# Mutating a nanobody against a sigma-70 family factor

The target is a sigma-70 family RNA polymerase sigma factor from Nitrospirota, possibly a single domain of it.

Target sequence: MGVKEDIILANSVSAGDSKTCELFVDNYTDLVLSTVWKLSKTHCNYPARERVCSLVILQKQRKGPIYFTEDQCDECMDSYIWFFDFLKKKIKSYEGRNNCTLKTFVWSVVNSHSTYIEWLRWKYGRAY

Starting nanobody (both chains are numbered sequentially): EVQLVESGGGLVQAGGSLRLSCVASGIDLNLDYMAWYRQPPGNERDWVATILRRSTYYADSVKGRFTVSRDNAKNTLYLQMNSLEPEDTATYYCWDWFKDIWGQGTLVTVSS

Structure prediction before any mutation:
Amino acid sequence: MGVKEDIILANSVSAGDSKTCELFVDNYTDLVLSTVWKLSKTHCNYPARERVCSLVILQKQRKGPIYFTEDQCDECMDSYIWFFDFLKKKIKSYEGRNNCTLKTFVWSVVNSHSTYIEWLRWKYGRAY
Amino acid sequence: EVQLVESGGGLVQAGGSLRLSCVASGIDLNLDYMAWYRQPPGNERDWVATILRRSTYYADSVKGRFTVSRDNAKNTLYLQMNSLEPEDTATYYCWDWFKDIWGQGTLVTVSS
């Protein structure tokens, strides 16, 4: 599991290969859903007072993996898809510099302030 | 050449049913990461339904009436549409999320 193998994986995901894209989604779904949940606390257009958001319930009631349920709202699903589309674009620049693994690279992209700003611009438009 | 091809559209009376198919040529699809959209005449393309991982999701307007399914042996995604209403009249598209490719669409017309 070296940096050379991580570069090959990143290139395959960037090309839309079905097997490696599924693996990539499986490996990072928990990270992305955790991020979407944090963002939903302040940015959800459908506050819990009108609907019970299953993502919020799962975070409050369980400590295991986060996953979609049939009660998942459109905004959280859209953000989840956006983050993976954003990551797919960003991993094109992954070169494994300083023995940085793809896992470390993905984690730092997801948690970066610049990713948050890009997400705000996507969600609320250019004025934001 | 990689293509998604929708079929099964047509003219149907309100209250009727149709089943749409989406099949790929030239590629293996991951049928667990696909969606259906529709474009009503003169309007924007609207989301209808998604398969994501092991779960299915539906727009509120079709929930309880439409069902997404797949047959991996045939490399085919399905949309079962029941209790059709005139407001369901649209061109229906399938979408492969991983490759970001669309089909050409199949027209569904629901008459009252």

All structures here are computed, so every effect on binding is a prediction rather than a measurement.

## 1. Asn30→Arg

Asn30→Arg is worth a look, because it is predicted to impair binding relative to the starting design, our first reference. Asn30, in the nanobody's CDR1 loop, hydrogen-bonds to the target's Glu22. Arginine might seem a natural partner for glutamate, but the mutant has no reliable docked position, so its contacts cannot explain the loss. Asn30 stays.

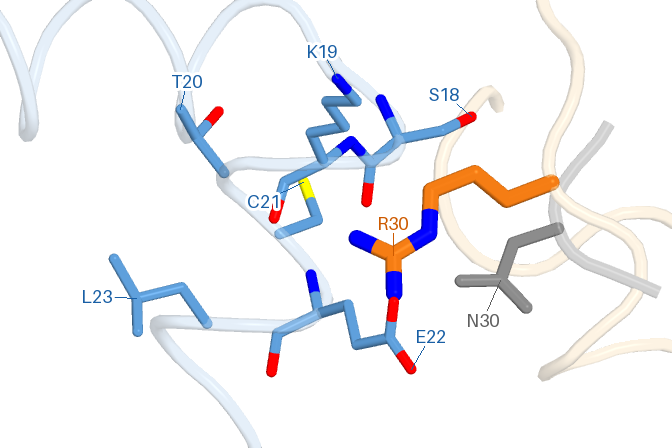
Asn30→Arg laid onto the reference pose near target Ser18 and Glu22, with the old side chain gray, the new one orange and target residues blue. Only one of the repeated predictions is pictured each time, with dashes for its possible hydrogen bonds; only those that persist from model to model count as bonds in the text.

## 2. Tyr57→Phe

Here Tyr57→Phe, in CDR2, is examined. Predicted binding is enhanced by it. The tyrosine rests against target Phe68, Thr69 and Met77, while the phenylalanine keeps Met77 and trades the others for Gln72. Removing the hydroxyl plausibly lets the ring settle by the nonpolar methionine without burying a polar group. This mutant becomes the reference.

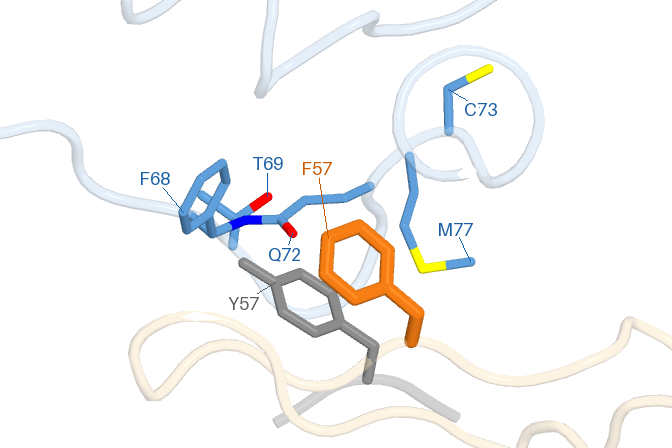
Tyr57→Phe with target Phe68, Thr69, Gln72 and Met77.

## 3. Phe57→Leu

Set against the reference, Phe57→Leu is predicted to underperform badly. The ring's packing with target Gln72 and Met77 gives way to a complex that cannot be modeled with confidence. Leucine is also hydrophobic, so the site probably needs the size or flat face of a ring as well. Phe57 is kept.

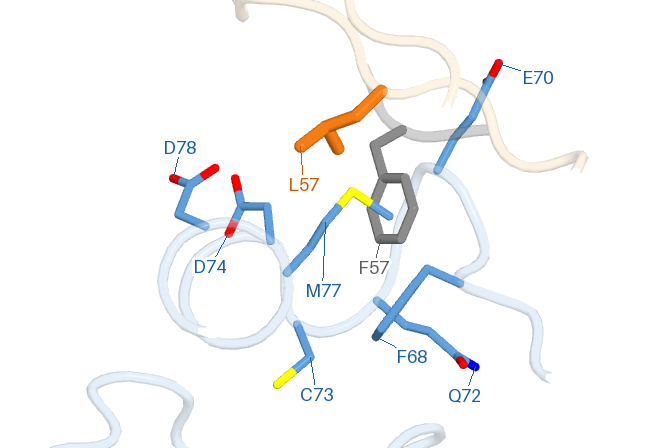
Phe57→Leu with target Phe68, Gln72 and Met77.

## 4. Lys99→Arg

The predicted grip of the Lys99→Arg mutant on the target loosens. Lys99, in CDR3, hydrogen-bonds to the backbone of target Gly16, whereas arginine only grazes Gly16 and Ser18. The charge is unchanged, which suggests that lysine's reach and compact tip suit this bond better. Lysine remains.

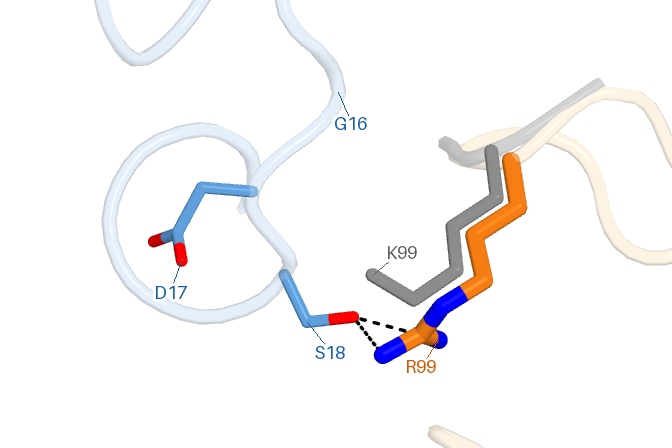
Lys99→Arg with target Gly16, Asp17 and Ser18.

## 5. Arg53→Tyr

Arg53→Tyr deserves attention, because it is expected to impair binding severely. Arg53, in CDR2, forms a salt bridge with target Asp26 and lies against Thr29. Tyrosine has bulk but no positive charge, and the mutant finds no dependable pose. Losing the salt bridge is a likely cause. The reference is unchanged.

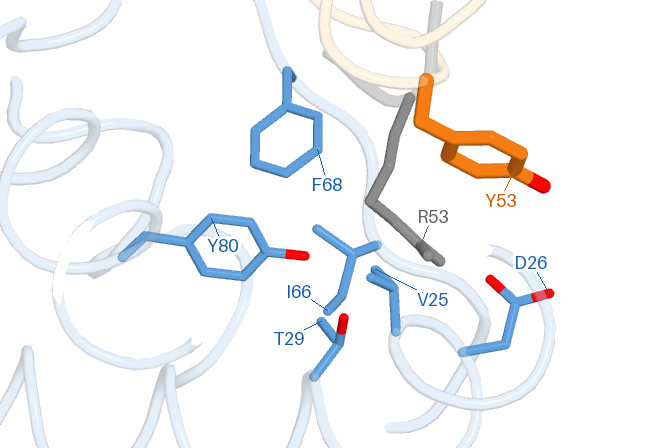
Arg53→Tyr laid onto the reference pose, with target Val25, Asp26 and Thr29.

## 6. Leu52→Gly

Next comes Leu52→Gly, also in CDR2. Predicted binding is greatly diminished by it. Leucine leans on target Tyr80, and with glycine the docking becomes uncertain. Deleting the side chain probably leaves a gap against a hydrophobic surface, and may also make the loop floppier. Leu52 stays.

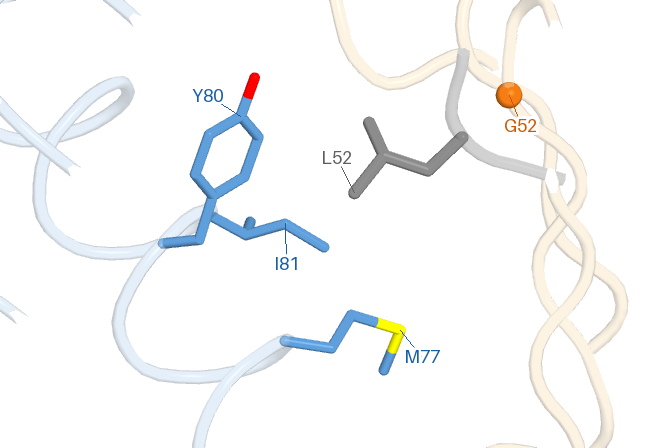
Leu52→Gly laid onto the reference pose, with target Met77, Tyr80 and Ile81.

## 7. Arg54→Gly and Tyr58→Arg

The CDR2 pair Arg54→Gly and Tyr58→Arg is predicted to outperform the reference. Neither original residue has a lasting contact with the target, nor does Gly54. Arg58 brushes target Asp71 and Asp74, and the nanobody's Tyr33 gains packing with target Val25. A positive charge may suit this acidic loop, but the contacts are light and neither mutation can be credited alone. Both enter the new reference.

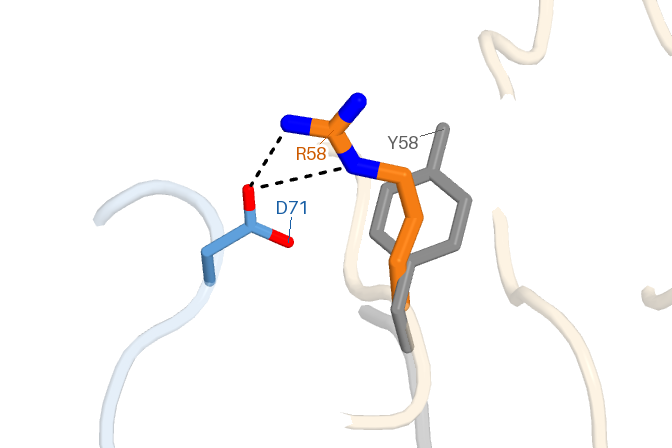
Tyr58→Arg with target Asp71.

## 8. Thr56→Asn and Trp97→Asp

With Thr56→Asn and Trp97→Asp together, the predicted grip loosens sharply. Thr56, in CDR2, hydrogen-bonds to target Glu70. Trp97, in CDR3, covers target Val25, Ile81 and Phe84 and hydrogen-bonds to Asp85. The mutant yields no trustworthy pose. Aspartate looks poorly suited to a greasy patch bordered by another acid, although Asn56 could contribute to the loss. Neither is kept.

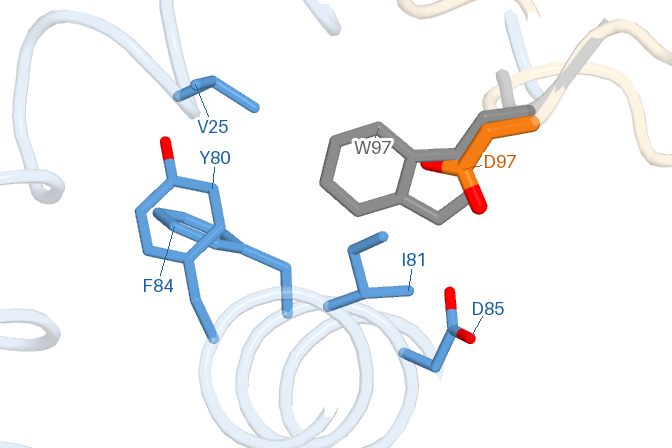
Trp97→Asp laid onto the reference pose, with target Val25, Ile81, Phe84 and Asp85.

## 9. Arg53→Gly and Phe57→Tyr

Arg53→Gly with Phe57→Tyr is worth a look, because the pair is predicted to impair binding heavily. In the reference, Arg53 touches target Val25 and Thr29 and pairs with Asp26, while Phe57 meets Phe68 and Met77. The mutant cannot be placed reliably. Glycine removes the charged side chain and tyrosine restores a hydroxyl disfavored earlier, so both may hurt. The reference stands.

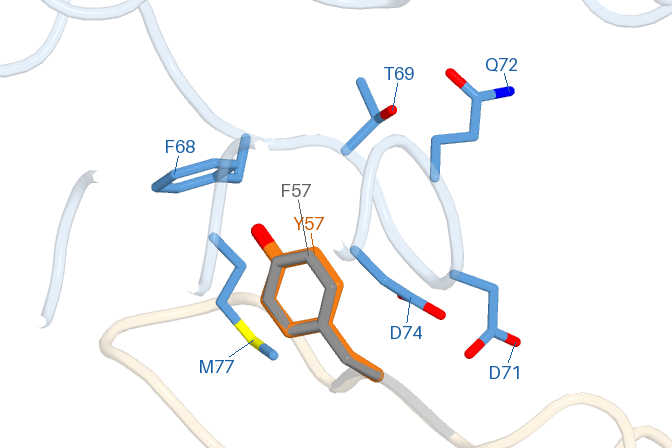
Phe57→Tyr laid onto the reference pose, with target Phe68 and Met77.

## 10. Asp32→Asn

Here Asp32→Asn, in CDR1, is examined. Predicted binding is enhanced by it. Asp32 has no persistent contact in the reference, though in the starting design it sits near the like-charged target Glu22. Asparagine touches Glu22 only lightly.

The new contacts appear in CDR2: Leu52 reaches target Met77, and Arg53 both packs against target Leu58 and hydrogen-bonds to its backbone. Removing a negative charge near Glu22 may let the whole nanobody seat better. This mutant becomes the reference.

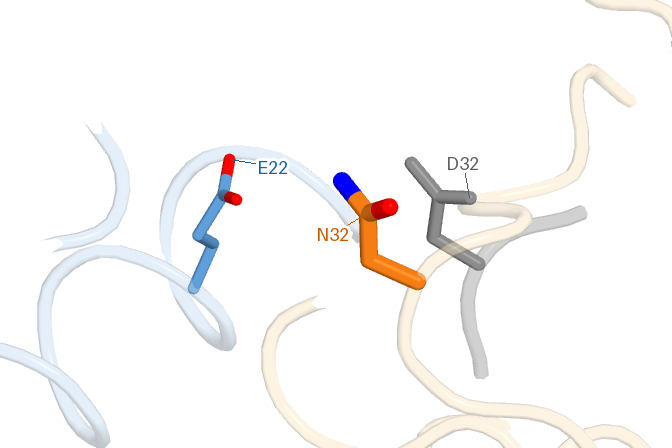
Asp32→Asn with target Glu22.

## 11. Asn30→His and Leu52→Ile

Against this reference, Asn30→His with Leu52→Ile is predicted to underperform. Histidine skims target Ser18 and Glu22, just as Asn30 now does. Leu52 nestles among target Leu58, Met77, Tyr80 and Ile81, but isoleucine retains only Tyr80.

The nanobody's Thr50 also moves from target Met77 to Ile81, and Arg53 loses Val25 and its backbone bond to target Leu58. New contacts with target Asp74 and Asp78 evidently do not compensate. Isoleucine, which branches closer to the backbone, may fit less well, but its effect is not isolated. Both mutations are dropped.

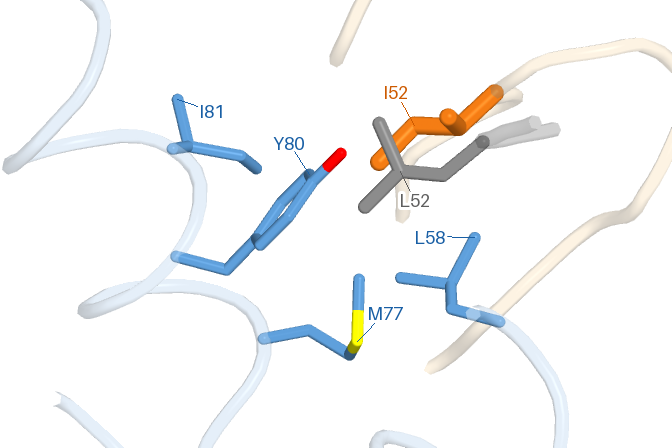
Leu52→Ile with target Leu58, Met77, Tyr80 and Ile81.

## 12. Thr50→Asp

The predicted grip of the Thr50→Asp mutant loosens greatly. Thr50, in CDR2, sits against target Met77, and with aspartate no convincing pose emerges. Pressing a charge against methionine would mean shedding water without gaining a polar partner, which may explain the result. Thr50 is retained.

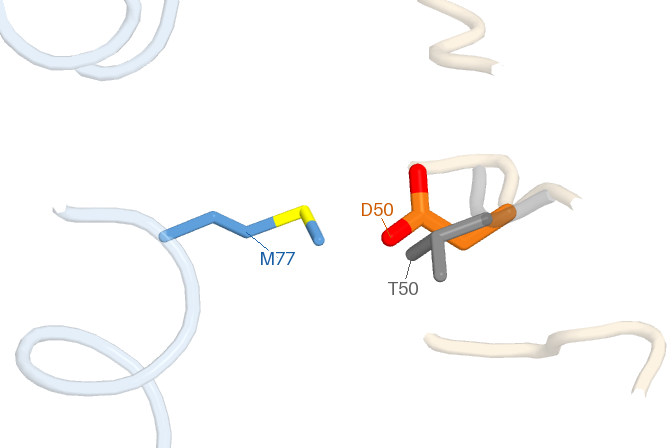
Thr50→Asp laid onto the reference pose, with target Met77.

## 13. Thr56→Pro and Phe98→Trp

Thr56→Pro with Phe98→Trp merits a look, because the pair is expected to weaken binding substantially. Thr56 now makes a backbone hydrogen bond with target Gln72, whereas proline merely grazes Phe68. In CDR3, Trp98 preserves Phe98's packing with target Ser18, Cys21, Glu22 and Val25 and its backbone bond with Lys88.

The nanobody nevertheless shifts, and its Trp47, Thr50 and Arg53 lose target Asp74, Met77 and Val25, respectively, while other contacts form. Proline's rigid backbone or tryptophan's bulk could be responsible. Neither is carried forward.

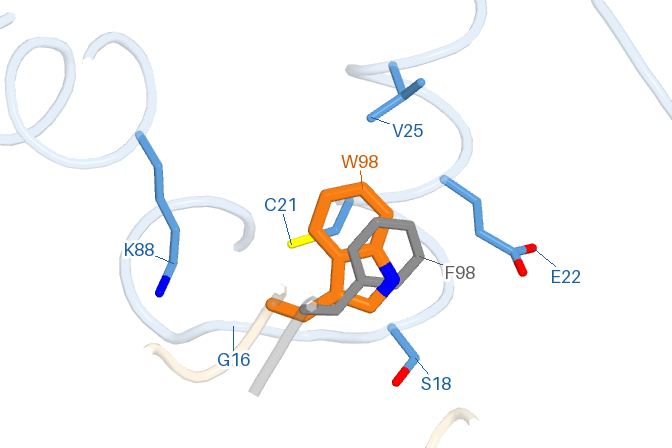
Phe98→Trp with target Ser18, Cys21, Glu22, Val25 and Lys88.

## 14. Phe57→Trp

Now consider Phe57→Trp. Predicted binding is much diminished by it. In the current reference, the nanobody's Phe57 fits among target Ser54, Ile57, Leu58 and Met77. Tryptophan keeps Met77 but otherwise lies against Phe68 and Asp74. The pose moves, pulling Trp47 and Thr50 off target Met77 and Leu52 off target Leu58.

The site appears selective for shape and polarity: leucine is probably too small, tryptophan too large and tyrosine too polar. Phe57 stays.

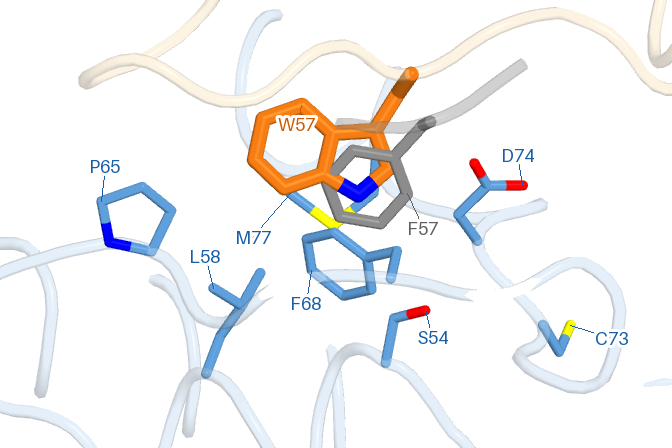
Phe57→Trp with target Ser54, Leu58, Phe68, Asp74 and Met77.

## 15. Tyr33→Arg

Tyr33→Arg is predicted to fall far short of the reference. Tyr33, in CDR1, lies against target Glu22, while the arginine mutant has no well-defined pose to interpret. As at position 30, offering this glutamate an opposite charge brings no benefit. Tyrosine is kept.

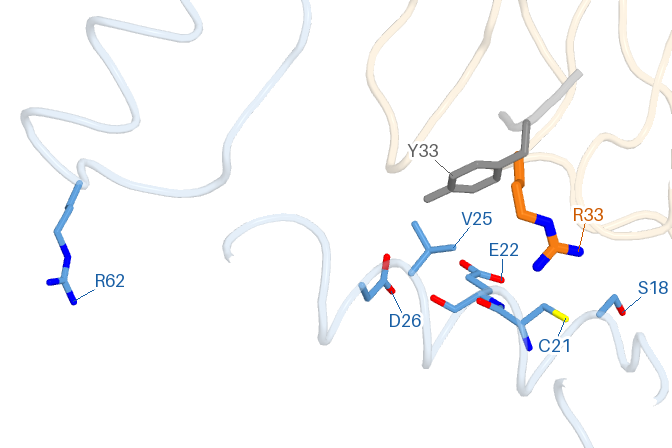
Tyr33→Arg with target Glu22, Val25 and Asp26.

## 16. Arg53→Leu and Phe98→Tyr

With Arg53→Leu and Phe98→Tyr, the predicted grip loosens markedly. Arg53 packs with target Val25, Thr29 and Leu58, bridges to Asp26, and hydrogen-bonds to Thr29 and the Leu58 backbone. Leucine sustains none of this. Tyr98 gains a hydrogen bond to target Glu22 but gives up Val25.

The nanobody changes position, with Thr50 and Leu52 leaving target Met77 and Phe57 leaving target Ile57. Losing arginine is the likelier cause, given mutant 5, though Tyr98 is not tested alone. Both are discarded.

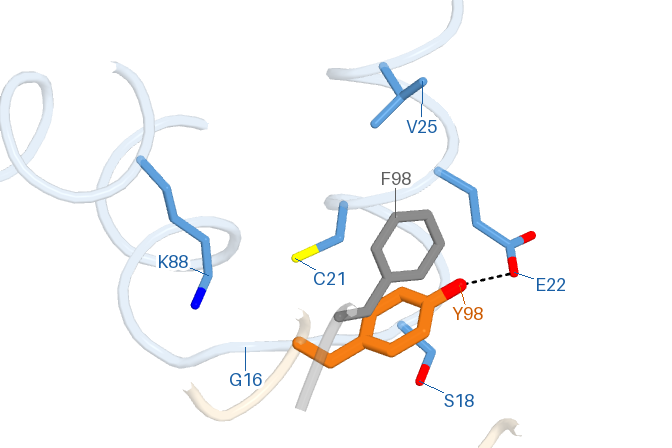
Phe98→Tyr with target Cys21, Glu22, Val25 and Lys88.

## 17. Arg53→Tyr

Arg53→Tyr is worth a second look in the current reference, where it is again predicted to impair binding severely. Arginine's network around target Asp26, Thr29 and Leu58 is replaced by a glancing touch on Ile66. Thr50 and Leu52 lose target Met77, and Phe57 loses target Ile57. The nanobody's Trp95 gains target Ile81, but its Asp100 approaches the like-charged Asp85. Arginine seems to anchor its neighbors' packing as well as its own, and it stays.

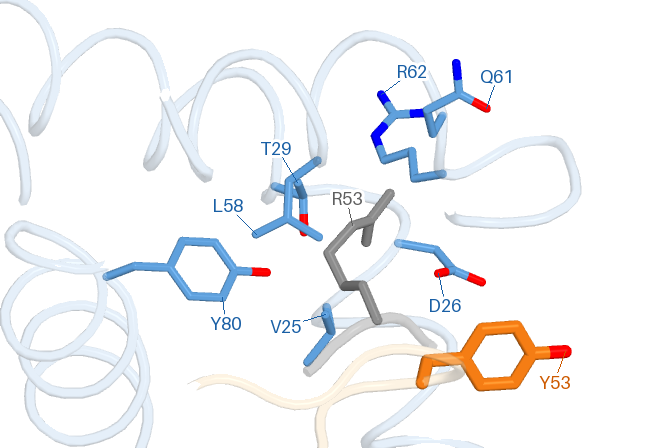
Arg53→Tyr with target Val25, Asp26, Thr29 and Leu58.

## 18. Tyr33→Phe

Here Tyr33→Phe is examined. Predicted binding is greatly diminished by it. The ring leaves target Glu22 for the hydrophobic Val25, Tyr80, Ile81 and Phe84. The pose shifts, and although Asn30, Asn32 and Phe57 gain contacts, Thr50 and Leu52 lose target Met77, and Leu52 also loses target Leu58.

Removing a hydroxyl is favorable at position 57, but here it may let the ring slide into a spot that disrupts the wider fit. Together with the arginine result, this suggests a need for both ring and polar tip. Tyr33 is retained.

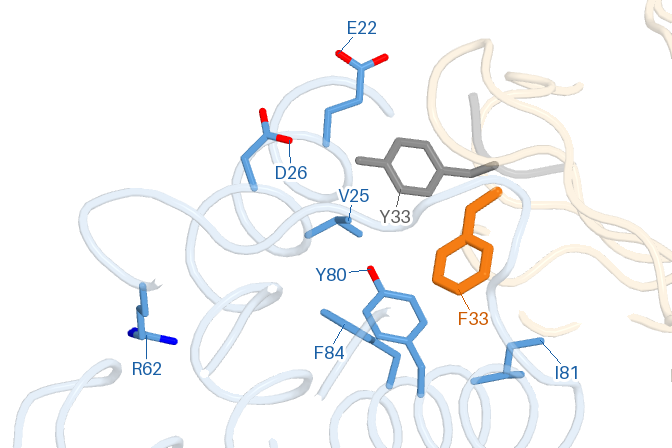
Tyr33→Phe with target Glu22, Val25, Tyr80, Ile81 and Phe84.

## What this target wants from a binder

The best design is mutant 10, which carries Asp32→Asn, Arg54→Gly, Tyr57→Phe and Tyr58→Arg. It is predicted to bind far better than the starting nanobody, with a confidently modeled interface.

Final sequence: EVQLVESGGGLVQAGGSLRLSCVASGIDLNLNYMAWYRQPPGNERDWVATILRGSTFRADSVKGRFTVSRDNAKNTLYLQMNSLEPEDTATYYCWDWFKDIWGQGTLVTVSS

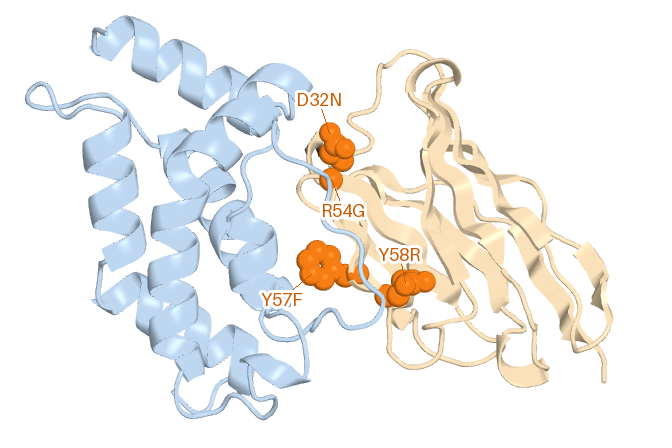
The final complex, with the target pale blue, the nanobody pale orange and side chains that differ from the start as orange spheres.

The predictions favor closely fitted, uncharged side chains around target Leu58 and Met77: phenylalanine at nanobody position 57, leucine at 52 and threonine at 50, supported by framework Trp47. Beside them, they favor arginine at 53, whose long chain packs while its tip engages target Asp26, Thr29 and the Leu58 backbone.

CDR3 supplies the other aromatic anchors, with Trp97 over target Val25, Ile81 and Phe84, and Phe98 against Cys21, Glu22 and Val25. Their replacements are tested only in pairs, so those preferences are less certain. Lysine is favored at 99 for its bond to the target's Gly16 backbone.

Near target Glu22, the predictions favor neutral polar residues: Asn30, Asn32 and Tyr33. At the other edge, the final model has salt bridges from the nanobody's Arg58 to target Glu70 and from its Asp60 to target Arg51, along with a backbone bond between Thr56 and target Gln72.

The predictions argue against charge at position 50, arginine at 30, 33 or 99, stripping the side chain at 52, and replacing Arg53, Phe57 or Tyr33. They also disfavor trading the packing around target Leu58 and Met77 for new contacts elsewhere.